Side-chain swaps in a nanobody against a Salinisphaera GFA family protein

Target, a GFA family protein from unclassified Salinisphaera: MIEGGCLCGAVRYAIAGALADIQVCHCRSCQKAQGTAFATNIPVARDCFEWRRGQAEICDYESSPGKHRLFCGRCGSPLISRRDDAPDAARVRAGTLDAPVHARIASQAFVAETPCWWPPAADVVCFDGARSETGG

Starting binder, a nanobody (VHH): EVQLLESGGGLVQPGGSLRLSCAASGRTLNIAIMAWFRQAPGKERELVSEIGFLGRTNYADSVKGRFTISRDNSKNTLYLQMNSLKPEDTAVYYCNAKSYDGILRYDYWGQGTLVTVSS

Computed backbone of the complex, before any changes:
């Protein structure tokens, strides 16, 4: 069982099973939501994700139609995102996991939107737009 | 592979109690959700209750307050305590486990155990 939570400790979650690898997103919405050059996302099946405590402190912001960003209302830590059109999965922010985190970055999406002060990692599969199966 | 074996069914009078058990064996490490379903004669199988790996529970409205689901992860065993039983609870009760490989879900089912509530 793998655990994580927000900065202030008010919100905690747990994940069953092993972590998938990290998917990075450089899109402008992710930059604004994270306050950094990218978001780090680990896809987790919804049945494998449970809130441990602090669920009442969670704020849900719909940043675009059907895209929800959940964060701690007390400290602001981004925790997960989810999409209405993919209800069986949550995307967990890798930085909220308790250390040590053994997941690796496997891909980077929207690298064309990367800010000029932050170059993408050179040895990871990159997509100019959304992550795709065909390398586009 | 996960194998599920139910026990504890039987005949009981209205107002009585039964405790169902479901022992899981095999590759149980990846089981996230366990559940009880039931199927009455001539009806579709319906969810009775489910429990997550941290103990978060859901109940069908028809059994809330009367049935209690619990899970012993150290024994890989699921329980259903059924109190205040009614004739409408008569059904074959099935154990279900949802196992995951990444985001891929696999459902496993037991053979079922019959519960009959009649005077």
């Amino acid at each position: 069982m793998i655990e994580g939570g927000c900065l202030c400790g008010a919100v905690r979650y747990a994940i069953a099973g092993a972590l998938a690898d990290i998917q990075v997103c450089h899109c402008r919405s992710c930059q604004k939501a994270q306050g950094t050059a990218f978001a780090t996302n680990i896809p987790v099946a919804r049945d494998c994700f449970e809130w441990r405590r602090g669920q009442a402190e969670i704020c849900d912001y719909e940043s675009s139609p059907g895209k929800h960003r959940l964060f701690c209302g007390r400290c602001g830590s981004p925790l997960i995102s989810r999409r209405d059109d993919a209800p069986d999965a949550a995307r967990v922010r890798a930085g909220t996991l308790d250390a040590p985190v053994h997941a690796r970055i496997a891909s980077q999406a929207f690298v064309a939107e990367t800010p000029c002060w932050w170059p993408p990692a050179a040895d990871v599969v990159c997509f100019d737009g959304a992550r795709s199966e065909t390398g586009g | 592979e996960v194998q599920l074996l139910e026990s504890g069914g039987g005949l009981v009078q209205p107002g009585g109690s039964l405790r169902l058990s479901c022992a899981a064996s095999g590759r149980t490490l990846n089981i996230a959700i366990m559940a009880w379903f039931r199927q009455a004669p001539g009806k579709e199988r319906e969810l009775v209750s489910e429990i997550g790996f941290l103990g978060r529970t859901n109940y069908a409205d028809s059994v809330k307050g009367r049935f209690t689901i619990s899970r012993d992860n150290s024994k890989n065993t699921l329980y259903l305590q059924m109190n205040s039983l009614k004739p409408e609870d008569t059904a074959v009760y099935y154990c279900n486990a949802k196992s995951y490989d990444g985001i891929l879900r696999y459902d496993y089912w037991g053979q079922g155990t019959l519960v009959t509530v009649s005077s």

The site on the target includes a helical stretch from Arg46 to Cys48, strand residues such as Ala14, Ile15, Val44, Ala45, Phe49, Glu50 and Ala89, and loop residues such as Met1 and Ala16. Numbering runs sequentially along each chain, with no antibody scheme.

All structures and outcomes here are a model's predictions, plausible but untested by experiment. Each trial makes swaps in the binder and is compared with the working design, the best one so far.

1. Q: In CDR2, Phe53 lies against target Met1, Ala14, Ile15, Ala16, Cys48, Phe49 and Glu50, with a backbone hydrogen bond to Glu50. What does F53P do? A: It is predicted to be harmful, and the model cannot place the binder reliably. Proline probably covers too little of this mostly nonpolar patch, and it also constrains the backbone.

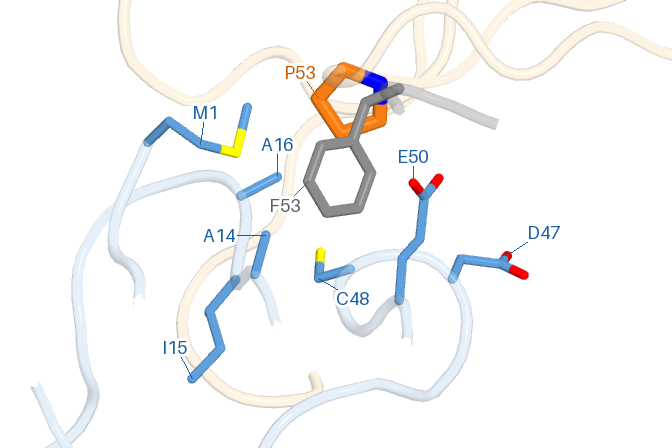
F53P, with the old side chain gray, the new one orange, and target residues including Met1, Ile15 and Cys48 blue. Each close-up shows one of several predicted models, with close polar atoms joined by dashes; only those that persist from model to model count as bonds in the text.

2. Q: Ala32 in CDR1 touches target Asp47 and Cys48, Phe53 covers its broad patch, and Tyr100 in CDR3 meets target Ala45, Asp47 and Cys48. What happens with A32S, F53S and Y100H together? A: The calculation disfavors them and gives no dependable complex. Losing two large aromatic rings is a likely cause, though the swaps cannot be judged separately.

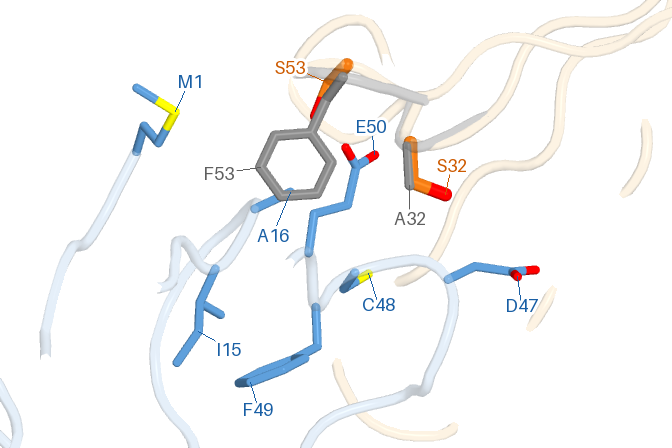
F53S and A32S overlaid on the earlier pose, near target Ile15, Asp47 and Cys48.

3. Q: Arg56 in CDR2 only grazes target Glu50 and Gln55. How does R56H fare? A: It is a predicted loss, with no clear binding position. Such light contacts explain little, although arginine's charge may attract Glu50 from a distance.

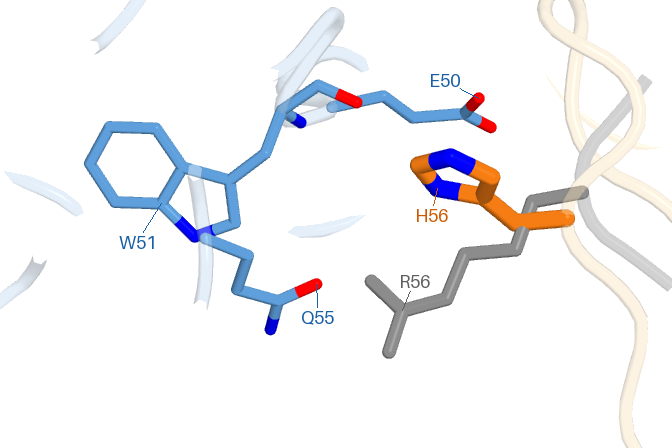
R56H beside target Glu50, Trp51 and Gln55.

4. Q: Tyr100 rests on target Ala45, Asp47 and Cys48 and hydrogen-bonds to Asp47. What follows from Y100K? A: By the model, this variant is less likely to bind, and its placement is uncertain. Lysine could pair with aspartate, but that apparently does not replace the ring and its hydroxyl.

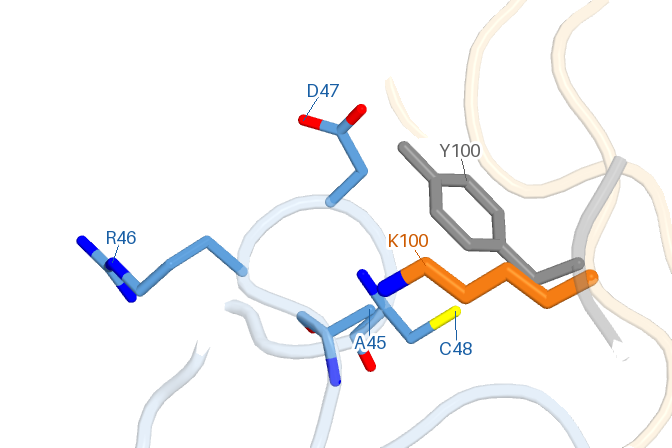
Y100K overlaid on the earlier pose, with target Ala45 through Cys48.

5. Q: What about Y100D, replacing the same tyrosine beside target Asp47? A: This is predicted to be harmful, and no trustworthy pose emerges. Aspartate offers little packing surface and may repel Asp47.

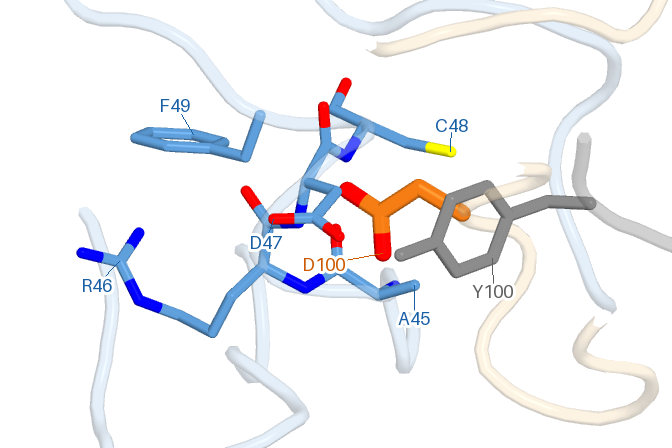
Y100D overlaid on the earlier pose, with target Ala45 through Phe49.

6. Q: Ile103 in CDR3 brushes target Val44 and Ala45. What does I103T change? A: It is predicted to be harmless but brings no clear gain, so it is not kept. Threonine settles against target Pro43, perhaps trading one modest contact for another.

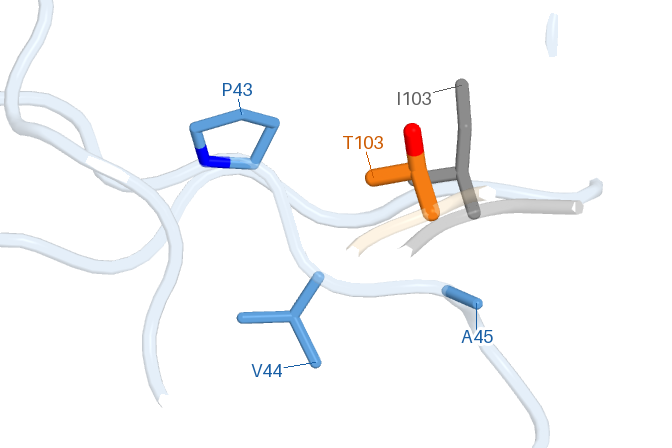
I103T beside target Pro43, Val44 and Ala45.

7. Q: How does Y100R compare with the tyrosine that lies on target Ala45, Asp47 and Cys48? A: It is disfavored by the calculation, which finds no reliable fit. As with lysine, a charge complementary to Asp47 seems insufficient at this position.

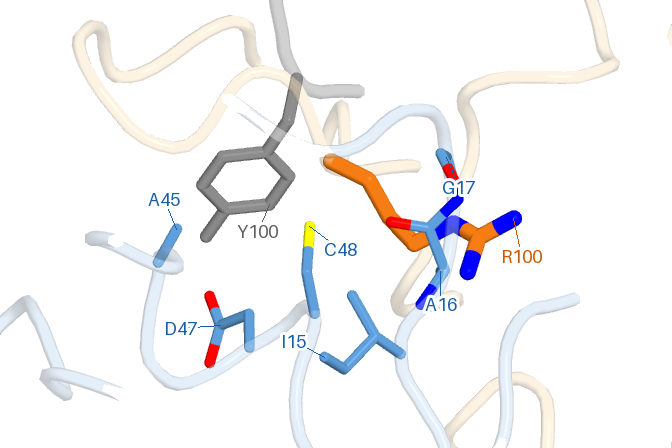
Y100R overlaid on the earlier pose, near target Ala16, Ala45 and Asp47.

8. Q: Leu54 contacts target Met1, Ala14, Glu50 and Arg52, with a backbone hydrogen bond to Glu50. Binder Gly55 and Arg56 skim that glutamate. What comes of L54I, G55P and R56K together? A: A predicted loss results, with the binder's position unresolved. Proline in place of flexible glycine may distort CDR2, but any of the three could contribute.

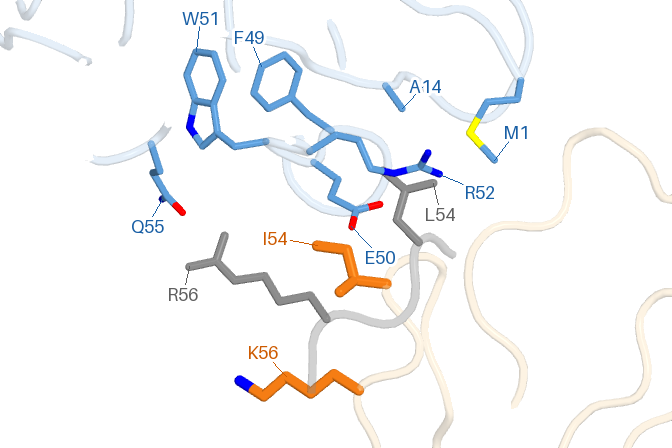
L54I and R56K near target Met1, Ala14, Glu50 and Gln55.

9. Q: Gly102 in CDR3 just reaches target Ala45. What is the effect of G102V? A: The model rates the variant less likely to bind and cannot dock it with confidence. The contacts do not explain this; the loop may need a bend that glycine adopts easily.

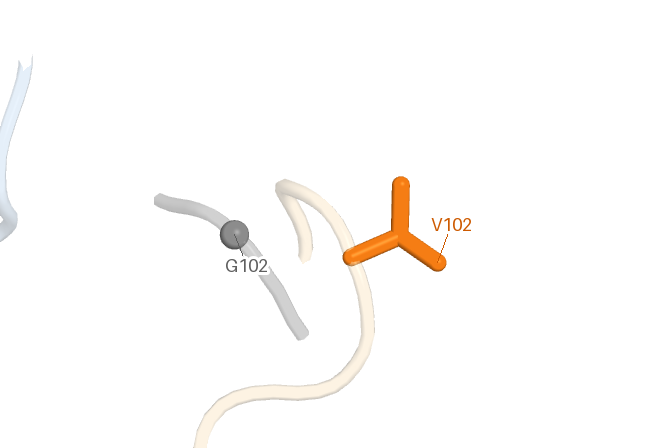
G102V overlaid on the earlier pose, with no target residue close enough to draw.

10. Q: Y100M removes the ring on target Ala45 and Cys48 and the hydroxyl near Asp47. How does it do? A: It is predicted to be harmful, leaving no convincing arrangement. A flexible nonpolar chain appears to be no substitute for tyrosine's flat shape and hydrogen bonding.

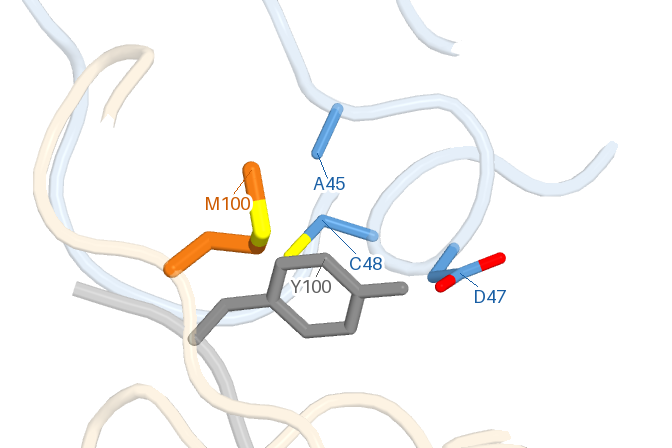
Y100M beside target Ala45, Asp47 and Cys48.

11. Q: What if Gly102, at the edge of target Ala45, takes the swap G102P? A: The calculation disfavors it, and the pose is in doubt. Proline and valine both restrict the backbone, which supports the idea that this loop needs glycine's freedom.

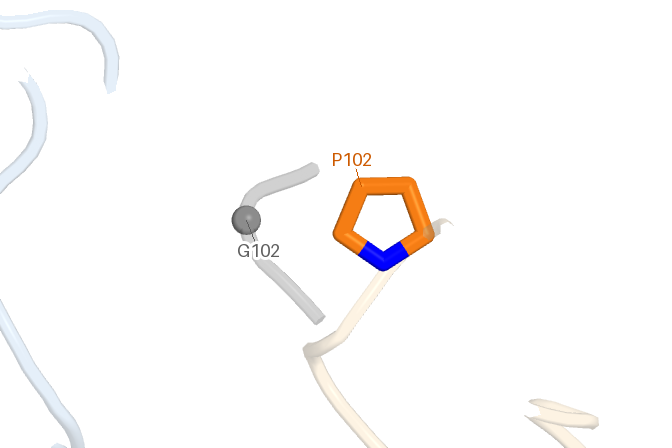
G102P overlaid on the earlier pose, with no target residue near enough to show.

12. Q: The working design is still the starting one, with Ile103 lightly touching target Val44 and Ala45. What does I103M do? A: The modelled interface improves, and the swap is kept. Met103 packs against both residues and reaches target Ala89. Its longer, unbranched chain probably fits this nonpolar surface better than isoleucine or threonine.

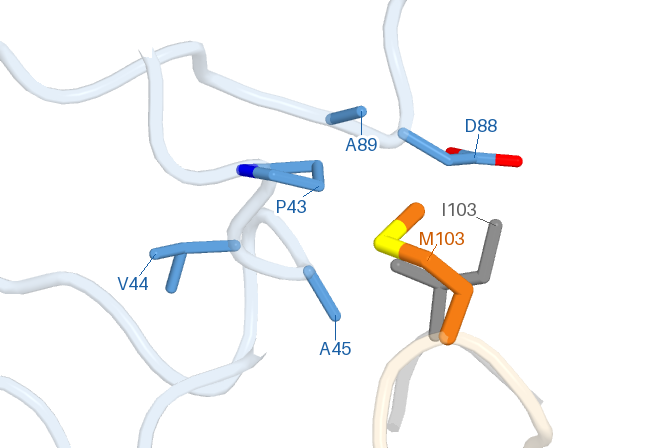
I103M near target Val44, Ala45 and Ala89.

13. Q: Leu54 sits against target Met1, Ala14, Glu50 and Arg52. What happens with L54I alone? A: The modelled interface deteriorates. Ile54 retains only Met1 and Glu50, the binder shifts, and its Phe53 loses the backbone hydrogen bond to Glu50. Branching closer to the backbone seems to suit this spot poorly.

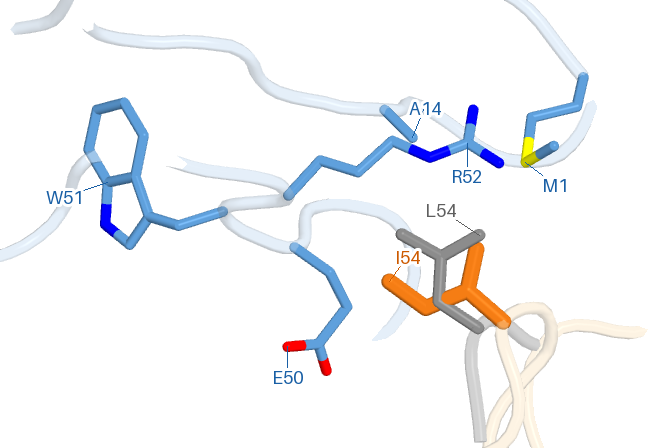
L54I near target Met1, Ala14, Glu50 and Arg52.

14. Q: Binder Gly52 in CDR2 makes only faint contact with target Glu50. How does G52R fare? A: It is a predicted gain and joins I103M in the working design. The arginine forms salt bridges with target Asp47 and Glu50 and hydrogen-bonds to the backbone of target Arg46 and Asp47. Binder Phe53 loses its backbone hydrogen bond to Glu50, but bridging two acidic side chains likely outweighs that.

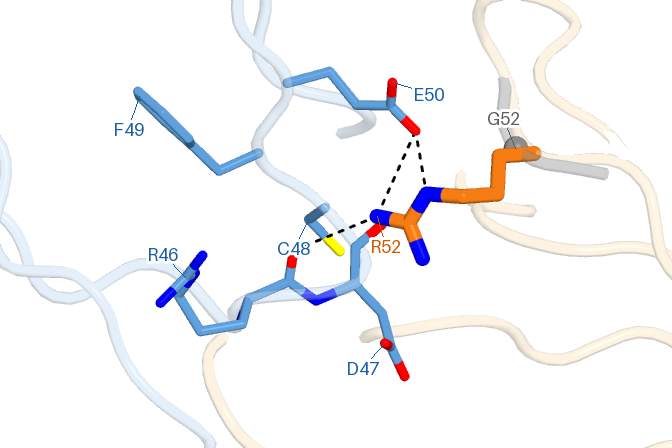
G52R near target Arg46, Asp47 and Glu50.

15. Q: Leu29 in CDR1 grazes target Gly17, Ala32 touches target Asp47 and Cys48, and Lys98 in CDR3 has no consistent target partner. What do L29S, A32V and K98R do together? A: The calculation favors the set, and all three are carried forward. Ser29 makes no lasting target contact, Val32 touches only Asp47, and Arg98 forms a salt bridge with Asp47. Arginine's longer reach is a plausible explanation, but no trial isolates it.

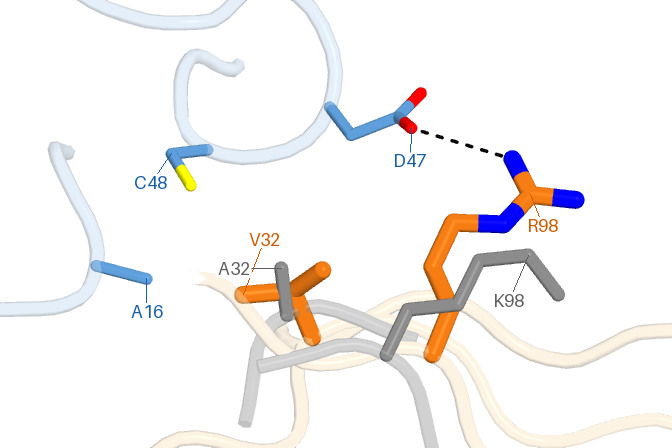
A32V and K98R with target Ala16, Asp47 and Cys48.

16. Q: Binder Arg52 now bridges target Asp47 and Glu50 and hydrogen-bonds to the Asp47 backbone. What follows from R52S? A: The predicted loss is large, so arginine stays. Serine manages only a hydrogen bond to Glu50. Elsewhere, binder Val32 gains contact with target Ala16, while binder Phe53 loses target Phe49. Like glycine, serine probably lacks the length and charge to engage both acids.

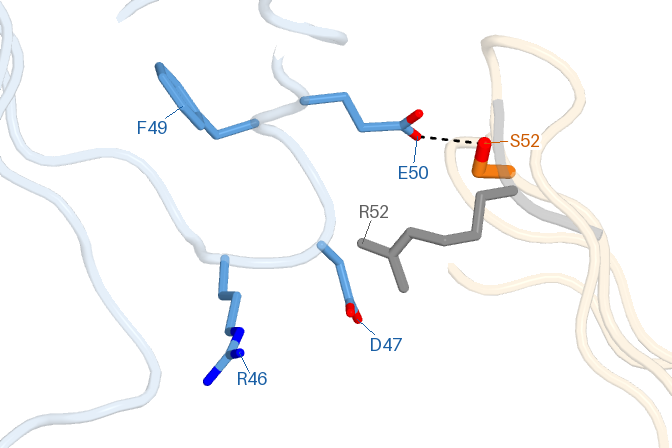
R52S with target Arg46, Asp47, Phe49 and Glu50.

The best design carries L29S, A32V, G52R, K98R and I103M. By the model, it is far more likely to bind than the start, and its interface is predicted with confidence.

Final sequence: EVQLLESGGGLVQPGGSLRLSCAASGRTSNIVIMAWFRQAPGKERELVSEIRFLGRTNYADSVKGRFTISRDNSKNTLYLQMNSLKPEDTAVYYCNARSYDGMLRYDYWGQGTLVTVSS

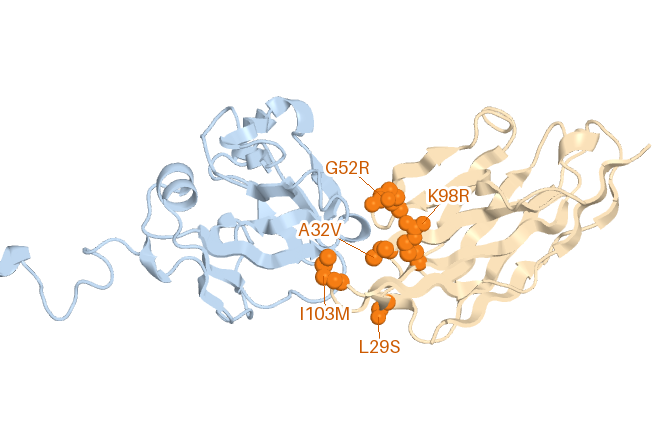
The whole final complex, with the target pale blue, the binder pale orange, and side chains that differ from the start as orange spheres.

Against this target, the predictions favor well-placed positive charge alongside nonpolar packing. Binder Arg52 spans target Asp47 and Glu50, and binder Arg98, tested only in combination, adds a second salt bridge to Asp47. Binder Phe53 and Leu54 supply an aromatic ring and an aliphatic chain for the patch around target Met1 and Ala14, while the long, unbranched Met103 covers target Val44, Ala45 and Ala89. At binder position 100, the model prefers tyrosine to lysine, arginine, aspartate and methionine.

The predictions also favor keeping binder Arg56 and Gly102, despite their light contacts. They argue against a small residue at 52, proline at 53, isoleucine at 54, and valine or proline at 102.